# Designing a minibinder against a hemagglutinin repeat protein

The target is a hemagglutinin repeat protein from Gammaproteobacteria.

Target sequence: MLAGRDGLSLDGGELFNGDGGRLDSQNSLSVSLGGVLHNQGGALVSEGRLTARAARLDNRGGTFSSAGALALTSQAALDNQGGRLLSDAGVTLKGASSTTAVPA

Starting binder: SSNIYASGFKATIDYPDNKKARLVLKRDENGRIYVKIELLVNGVPQPPEYLYQPKDEEKNASILFGKALDLADKLAQ

Predicted complex (target, then binder):
Amino acid sequence: MLAGRDGLSLDGGELFNGDGGRLDSQNSLSVSLGGVLHNQGGALVSEGRLTARAARLDNRGGTFSSAGALALTSQAALDNQGGRLLSDAGVTLKGASSTTAVPA
Amino acid sequence: SSNIYASGFKATIDYPDNKKARLVLKRDENGRIYVKIELLVNGVPQPPEYLYQPKDEEKNASILFGKALDLADKLAQ
Repeated sequence: MLAGRDGLSLDGGELFNGDGGRLDSQNSLSVSLGGVLHNQGGALVSEGRLTARAARLDNRGGTFSSAGALALTSQAALDNQGGRLLSDAGVTLKGASSTTAVPA
Repeated sequence: SSNIYASGFKATIDYPDNKKARLVLKRDENGRIYVKIELLVNGVPQPPEYLYQPKDEEKNASILFGKALDLADKLAQ
């Protein structure tokens, strides 16, 4: 059995988690980026809170899923065309351009 | 807020039983990308592990980071 992560925090510039990438945590998952979060066809999954901040968020065909609160903050566009944003406790989106269902 | 993380990627992982891992994505002097993994057990650092990106394989650092996260999980068992 893999050890359960009680928390995962990632800080960096740009993240490519597309094409079937997966990041998960048993309690909390936090991603803080200065650049683009590329999650086309990827998954970020938390059994607790999930928070992601980036300059731009590209979730086309991707998934953010949390059992706790899901909070996404983008300085610029958030593209969720064909993507899924799932939470048992609520979703908060904040950005300069909210294109959750509209193609970029 | 731009360029806040111009240096390498970092990750911190909390595990049960007072275990933590710290991971840092770095680039060596030859341009090779690697992840340094440091496990802490009850606050005591263990010898670090290093995981280099295979030069023939993946085109993005997230796959290397995913493998590094998996290795950290195994070290914490």

All structures and binding outcomes here are computed predictions, not laboratory measurements.

## Step 1

Q: The binder's Gly8 grazes target Asp11, and its Tyr15 rests against target Arg5. After G8Y and Y15N, how does binding compare with the start?

A: It is predicted to be far worse, with no reliable placement on the target. Losing the ring against arginine or crowding the loop could be responsible. The start remains the incumbent, the best design so far.

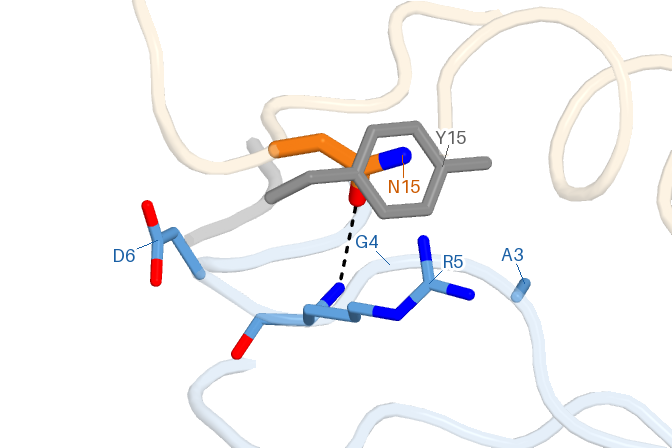
Y15N near target Arg5 and Asp6, with the old side chain gray, the new one orange and target residues blue. Only one of the repeated predictions is pictured each time, with dashes for its possible hydrogen bonds; some don't hold up in repeat predictions, and the text doesn't count them.

## Step 2

Q: Binder Ala6, in the first strand, has no steady contact; Asp14, in the second, forms backbone hydrogen bonds with target Asp6 and Gly7. Is A6M with D14E favorable?

A: Yes, strongly so in the prediction, and both mutations are kept. Met6 packs against target Leu10, Gly12 and Leu15, while binder Glu14 retains the backbone bonds and adds packing there.

The binder shifts: Ile4 meets target Leu23, Tyr5 and Ser7 pair backbones with target Phe16 and Gly13, and Phe9 loses some packing. Methionine covering a hydrophobic patch plausibly drives the gain, though neither mutation is tested alone.

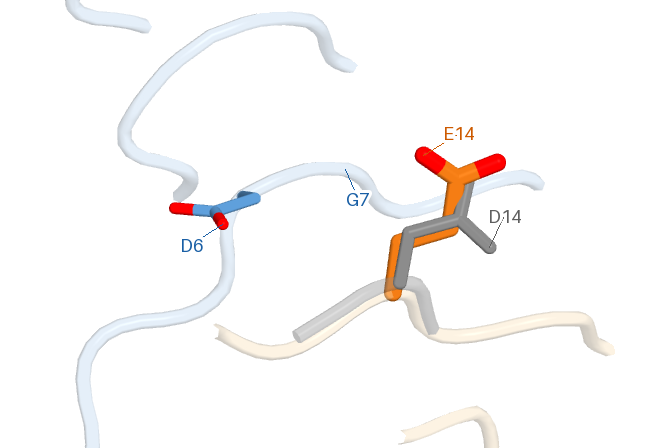
D14E beside target Asp6 and Gly7.

## Step 3

Q: Binder Ile4 touches target Leu23, and binder Ile13 touches target Arg5 and Leu8. Do I4Y and I13F destabilize the association?

A: Yes, the modelled association is far less stable, and no dependable arrangement emerges. One or both rings may fit poorly where isoleucine sat.

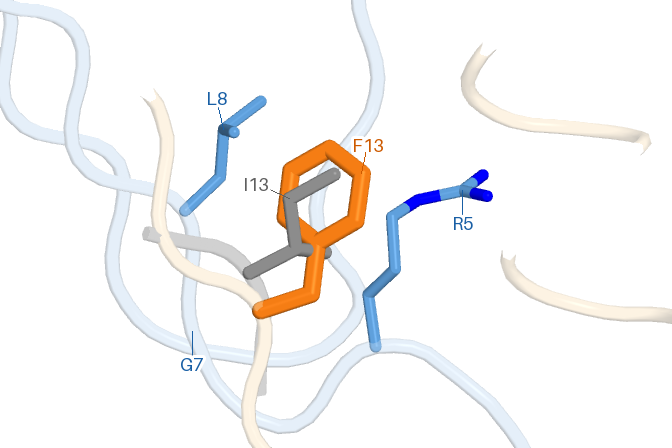
I13F near target Arg5, Gly7 and Leu8.

## Step 4

Q: Binder Met6 covers target Leu10, Gly12 and Leu15, and binder Gly8 pairs backbones with target Gly13. Following M6G and G8N, how does binding compare with the incumbent?

A: Predicted binding is worse. Gly6 holds no steady contact, Asn8 only brushes target Asp11 and Gly12, and binder Tyr5 releases target Phe16. Losing methionine's packing is a likely cause.

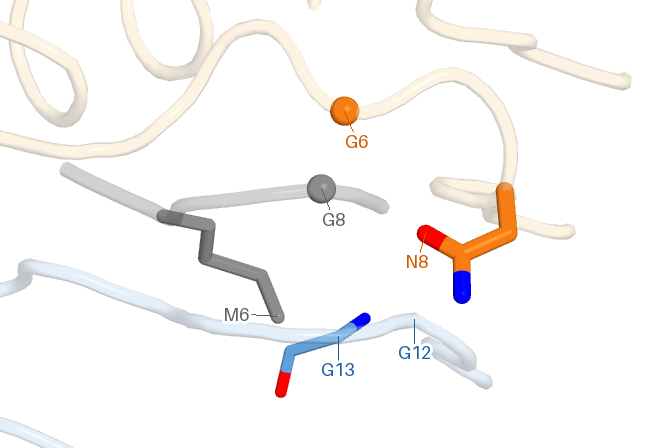
M6G and G8N near target Gly12 and Gly13, with the old binder overlaid on the new pose.

## Step 5

Q: Binder Met6 lies on the target's leucine patch, and binder Glu14 against target Asp6 and Gly7. Is M6L with E14T favorable?

A: No, it is computed to be unfavorable. Leu6 keeps methionine's partners, but Thr14 no longer packs against target Asp6, and binder Gly8 loses its backbone bond. Either branched side chain may fit less well.

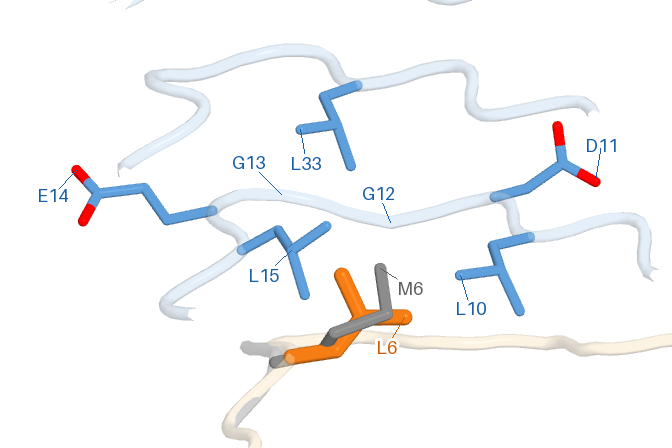
M6L among target Leu10, Gly12 and Leu15.

## Step 6

Q: Ala11, in the binder's second strand, lightly touches target Ser9 and Leu10. Does A11T make the association less stable?

A: Yes, predicted stability falls sharply, although Thr11 now packs against target Leu10. The contacts do not explain this; perhaps a larger, polar group sits badly beside leucine.

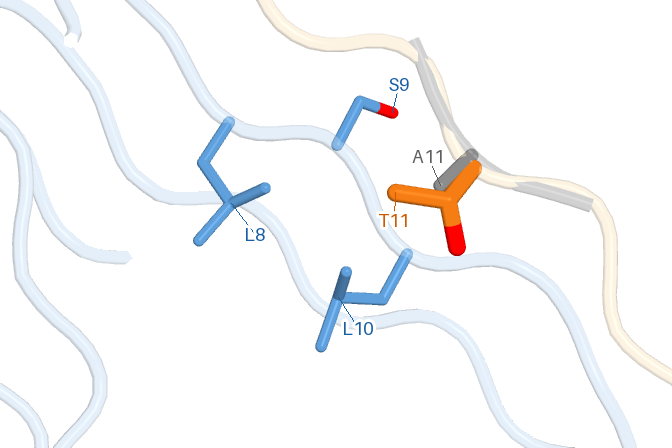
A11T beside target Leu8, Ser9 and Leu10.

## Step 7

Q: Phe9, also in the binder's second strand, skims target Asp11 and Gly12. How does F9I compare with the incumbent?

A: It is expected to bind far worse. Ile9 packs against target Gly12, Glu14 and Leu15, but binder Ile4, Tyr5 and Met6 all lose contacts. Isoleucine may compete for methionine's patch.

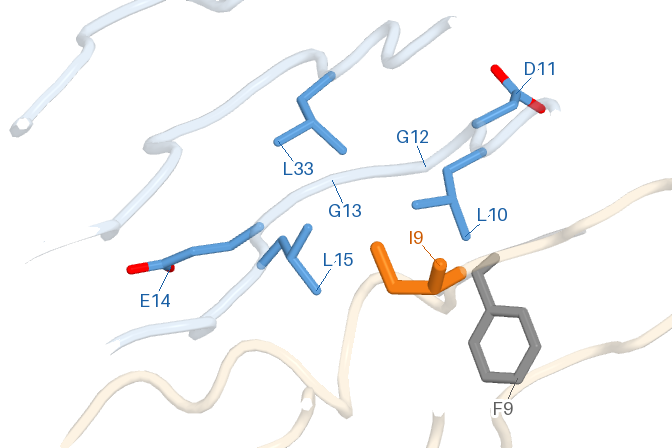
F9I near target Gly12, Glu14 and Leu15.

## Step 8

Q: Binder Tyr5 packs and pairs backbones with target Phe16, while neighboring Met6 covers the leucine patch. Is Y5F with M6R favorable?

A: No, it is highly unfavorable in the model. Phe5 merely grazes target Glu14, Arg6 grazes target Gly13, and binder Ser7 loses its backbone bonds. A charge probably suits the hydrophobic patch poorly, though Y5F may contribute.

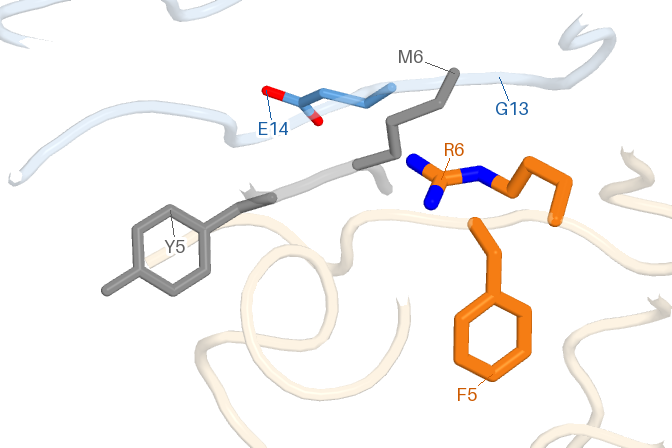
M6R and Y5F near target Gly13 and Glu14, with the old binder overlaid on the new pose.

## Step 9

Q: Tyr15, in the binder's second strand, leans on target Arg5. Does Y15Q destabilize the complex?

A: Yes, the computed complex is much less stable. Gln15 packs against and hydrogen-bonds to that arginine, but binder Ile13 loses target Arg5 and Leu8. The ring may support local packing in a way a hydrogen bond cannot.

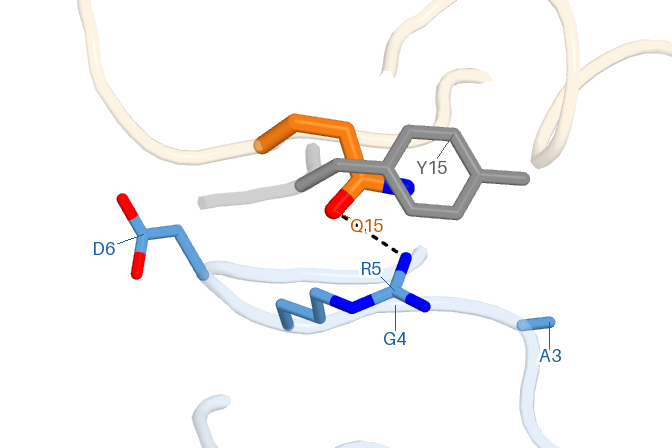
Y15Q beside target Arg5 and Asp6.

## Step 10

Q: Binder Ile4 reaches from a loop to target Leu23; binder Lys10 packs and pairs backbones with target Asp11. After I4L and K10Y, how does binding compare?

A: It is predicted to be much worse, without a trustworthy bound position. Removing a positive charge beside aspartate could matter, as could reshaping position 4.

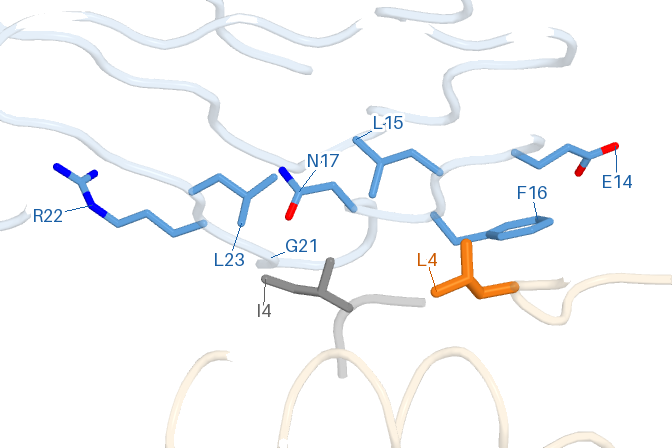
I4L near target Asn17 and Leu23, with the variant overlaid on the earlier design's pose.

## Step 11

Q: Binder Tyr5 holds target Phe16, whereas Ala61, in the binder's helix, has no steady target contact. Is Y5R with A61P favorable?

A: Yes, predicted binding improves, and both mutations join the incumbent. Binder Arg5 keeps the backbone bond and packing with target Phe16, while Pro61 makes no lasting contact. These contacts reveal neither why it helps nor which mutation is responsible.

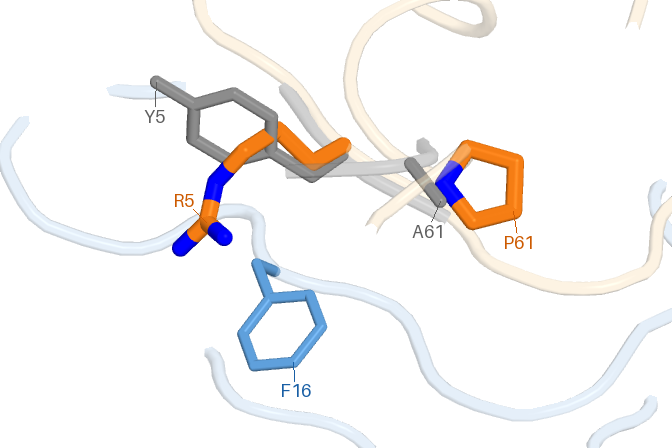
Y5R and A61P, shown with target Phe16.

## Step 12

Q: Binder Met6 now touches target Leu10, Asp11, Gly12 and Leu15. Does M6K make the association less stable?

A: Yes, far less stable in the prediction. Lys6 finds no steady partner, and binder Ile4 and Arg5 release target Leu23 and Phe16. Lysine is long and flexible like methionine, so its charge is the likely problem.

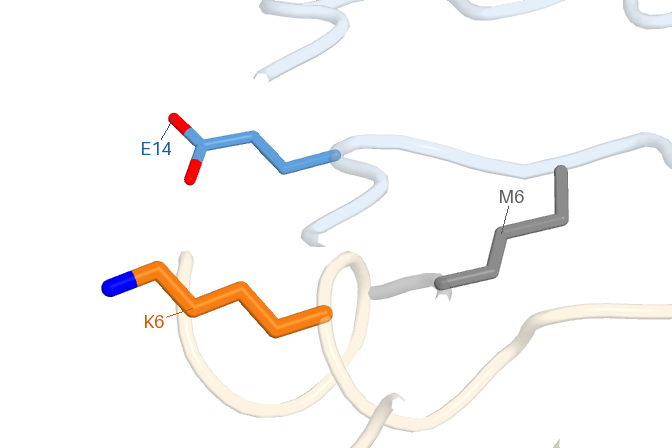
M6K near target Glu14, with the old binder overlaid on the new pose.

## Step 13

Q: Binder Ala11 brushes target Ser9 and Leu10, and binder Thr12 pairs backbones with that serine. How does A11S with T12L compare with the incumbent?

A: Modelled binding is far worse. Ser11 packs against target Leu10 and Leu12 preserves the pairing, so the contacts offer little explanation. A hydroxyl at position 11 may again be unwelcome, but T12L cannot be excluded.

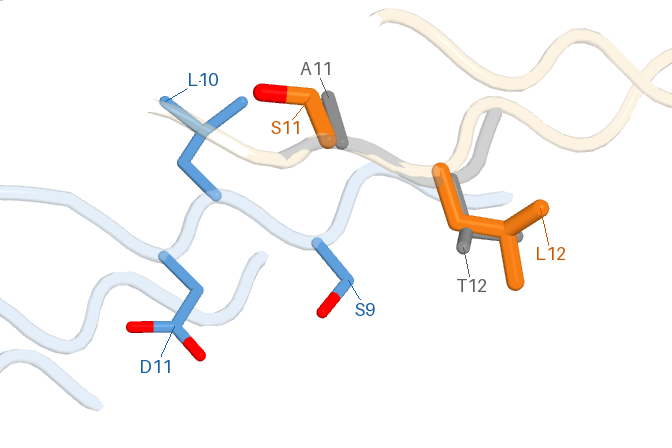
T12L and A11S beside target Ser9, Leu10 and Asp11.

## Step 14

Q: Binder Arg5 holds target Phe16, and binder Met6 covers the leucine patch. Is R5Y with M6G favorable?

A: No, predicted binding drops steeply. Tyr5 now rests on target Leu15, Gly6 lacks a steady contact, and binder Ser7 loses its backbone bonds. Tyrosine paired with target Phe16 in an earlier incumbent, which points to the missing methionine.

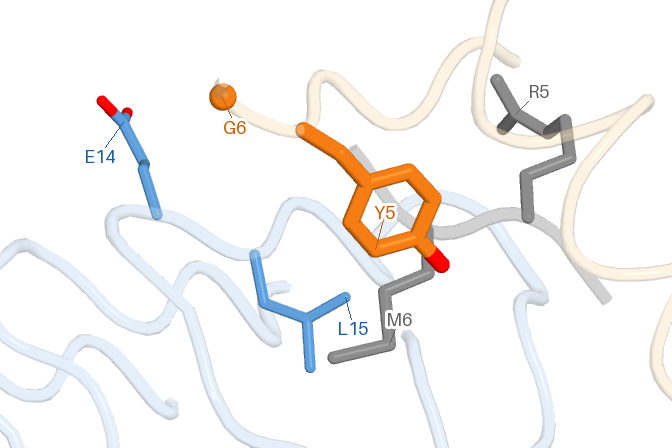
M6G and R5Y near target Glu14 and Leu15, with the old binder overlaid on the new pose.

## Step 15

Q: Gly8, in the loop between the binder's first two strands, pairs backbones with target Gly13. Does G8N destabilize the association?

A: No, the computed association becomes more stable, and G8N is kept. Asn8 only skims target Asp11, Gly12 and Gly13, so contacts do not explain the gain; asparagine may suit the turn. This further implicates M6G in step 4.

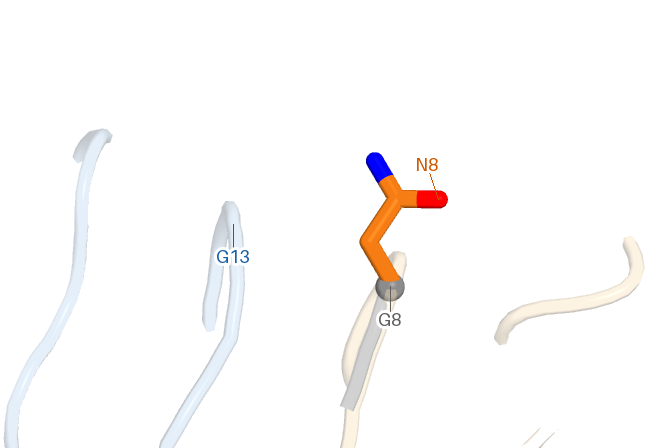
G8N beside target Gly13.

## Step 16

Q: Binder Met6 sits on the leucine patch, and binder Asn8 grazes target Asp11 through Gly13. Following M6K and N8T, how does binding compare?

A: It is expected to be far worse. Thr8 keeps the light contacts, but Lys6 has no steady partner, and the binder shifts, losing its Ile4 packing and its Arg5 backbone bond. As step 12 suggests, lysine alone could account for this.

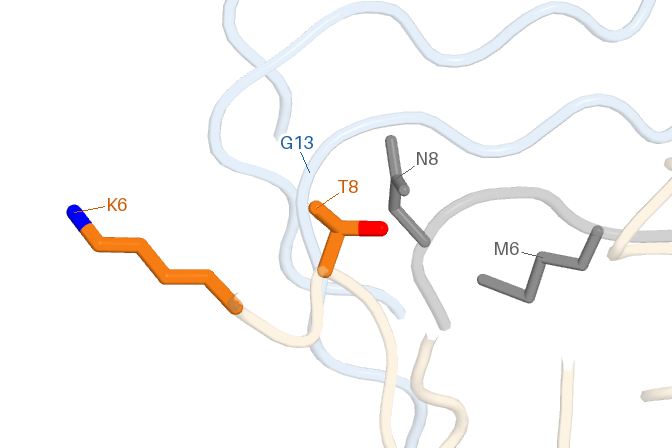
M6K and N8T near target Gly13, with the old binder overlaid on the new pose.

## The final design

The best design, from step 15, carries Y5R, A6M, G8N, D14E and A61P and is predicted to bind far better than the start.

Final sequence: SSNIRMSNFKATIEYPDNKKARLVLKRDENGRIYVKIELLVNGVPQPPEYLYQPKDEEKNPSILFGKALDLADKLAQ

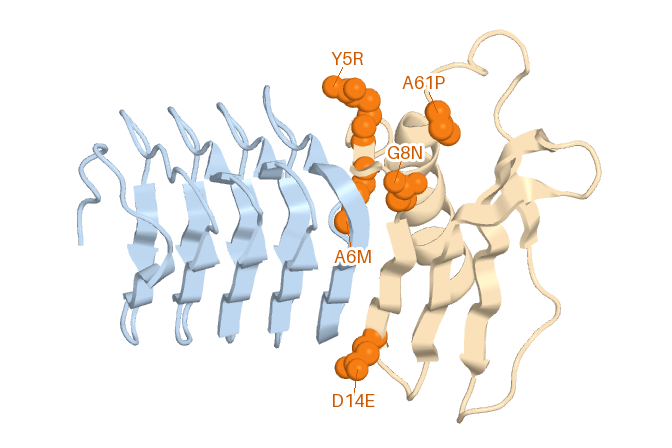
The final complex, with the target pale blue, the binder pale orange and side chains that differ from the start as orange spheres.

The predictions favor a binder that pairs backbones with the target's strands: binder positions 5 and 7 with target Phe16, Gly13 and Glu14, and positions 10, 12 and 14 with target Asp11, Ser9, Gly7 and Asp6.

Among side chains, they favor methionine at 6 over target Leu10 and Leu15, and isoleucine at 4 against target Asn17 and Leu23. Binder Ile13 and aromatic Tyr15 pack against target Arg5, which forms a salt bridge with binder Asp73, while binder Phe65 covers target Leu10. Asparagine is preferred at 8; arginine at 5 and glutamate at 14 are supported only as parts of paired mutations.

The predictions argue against charge or glycine at binder position 6, isoleucine at 9, threonine and possibly serine at 11, and an amide in place of the ring at 15.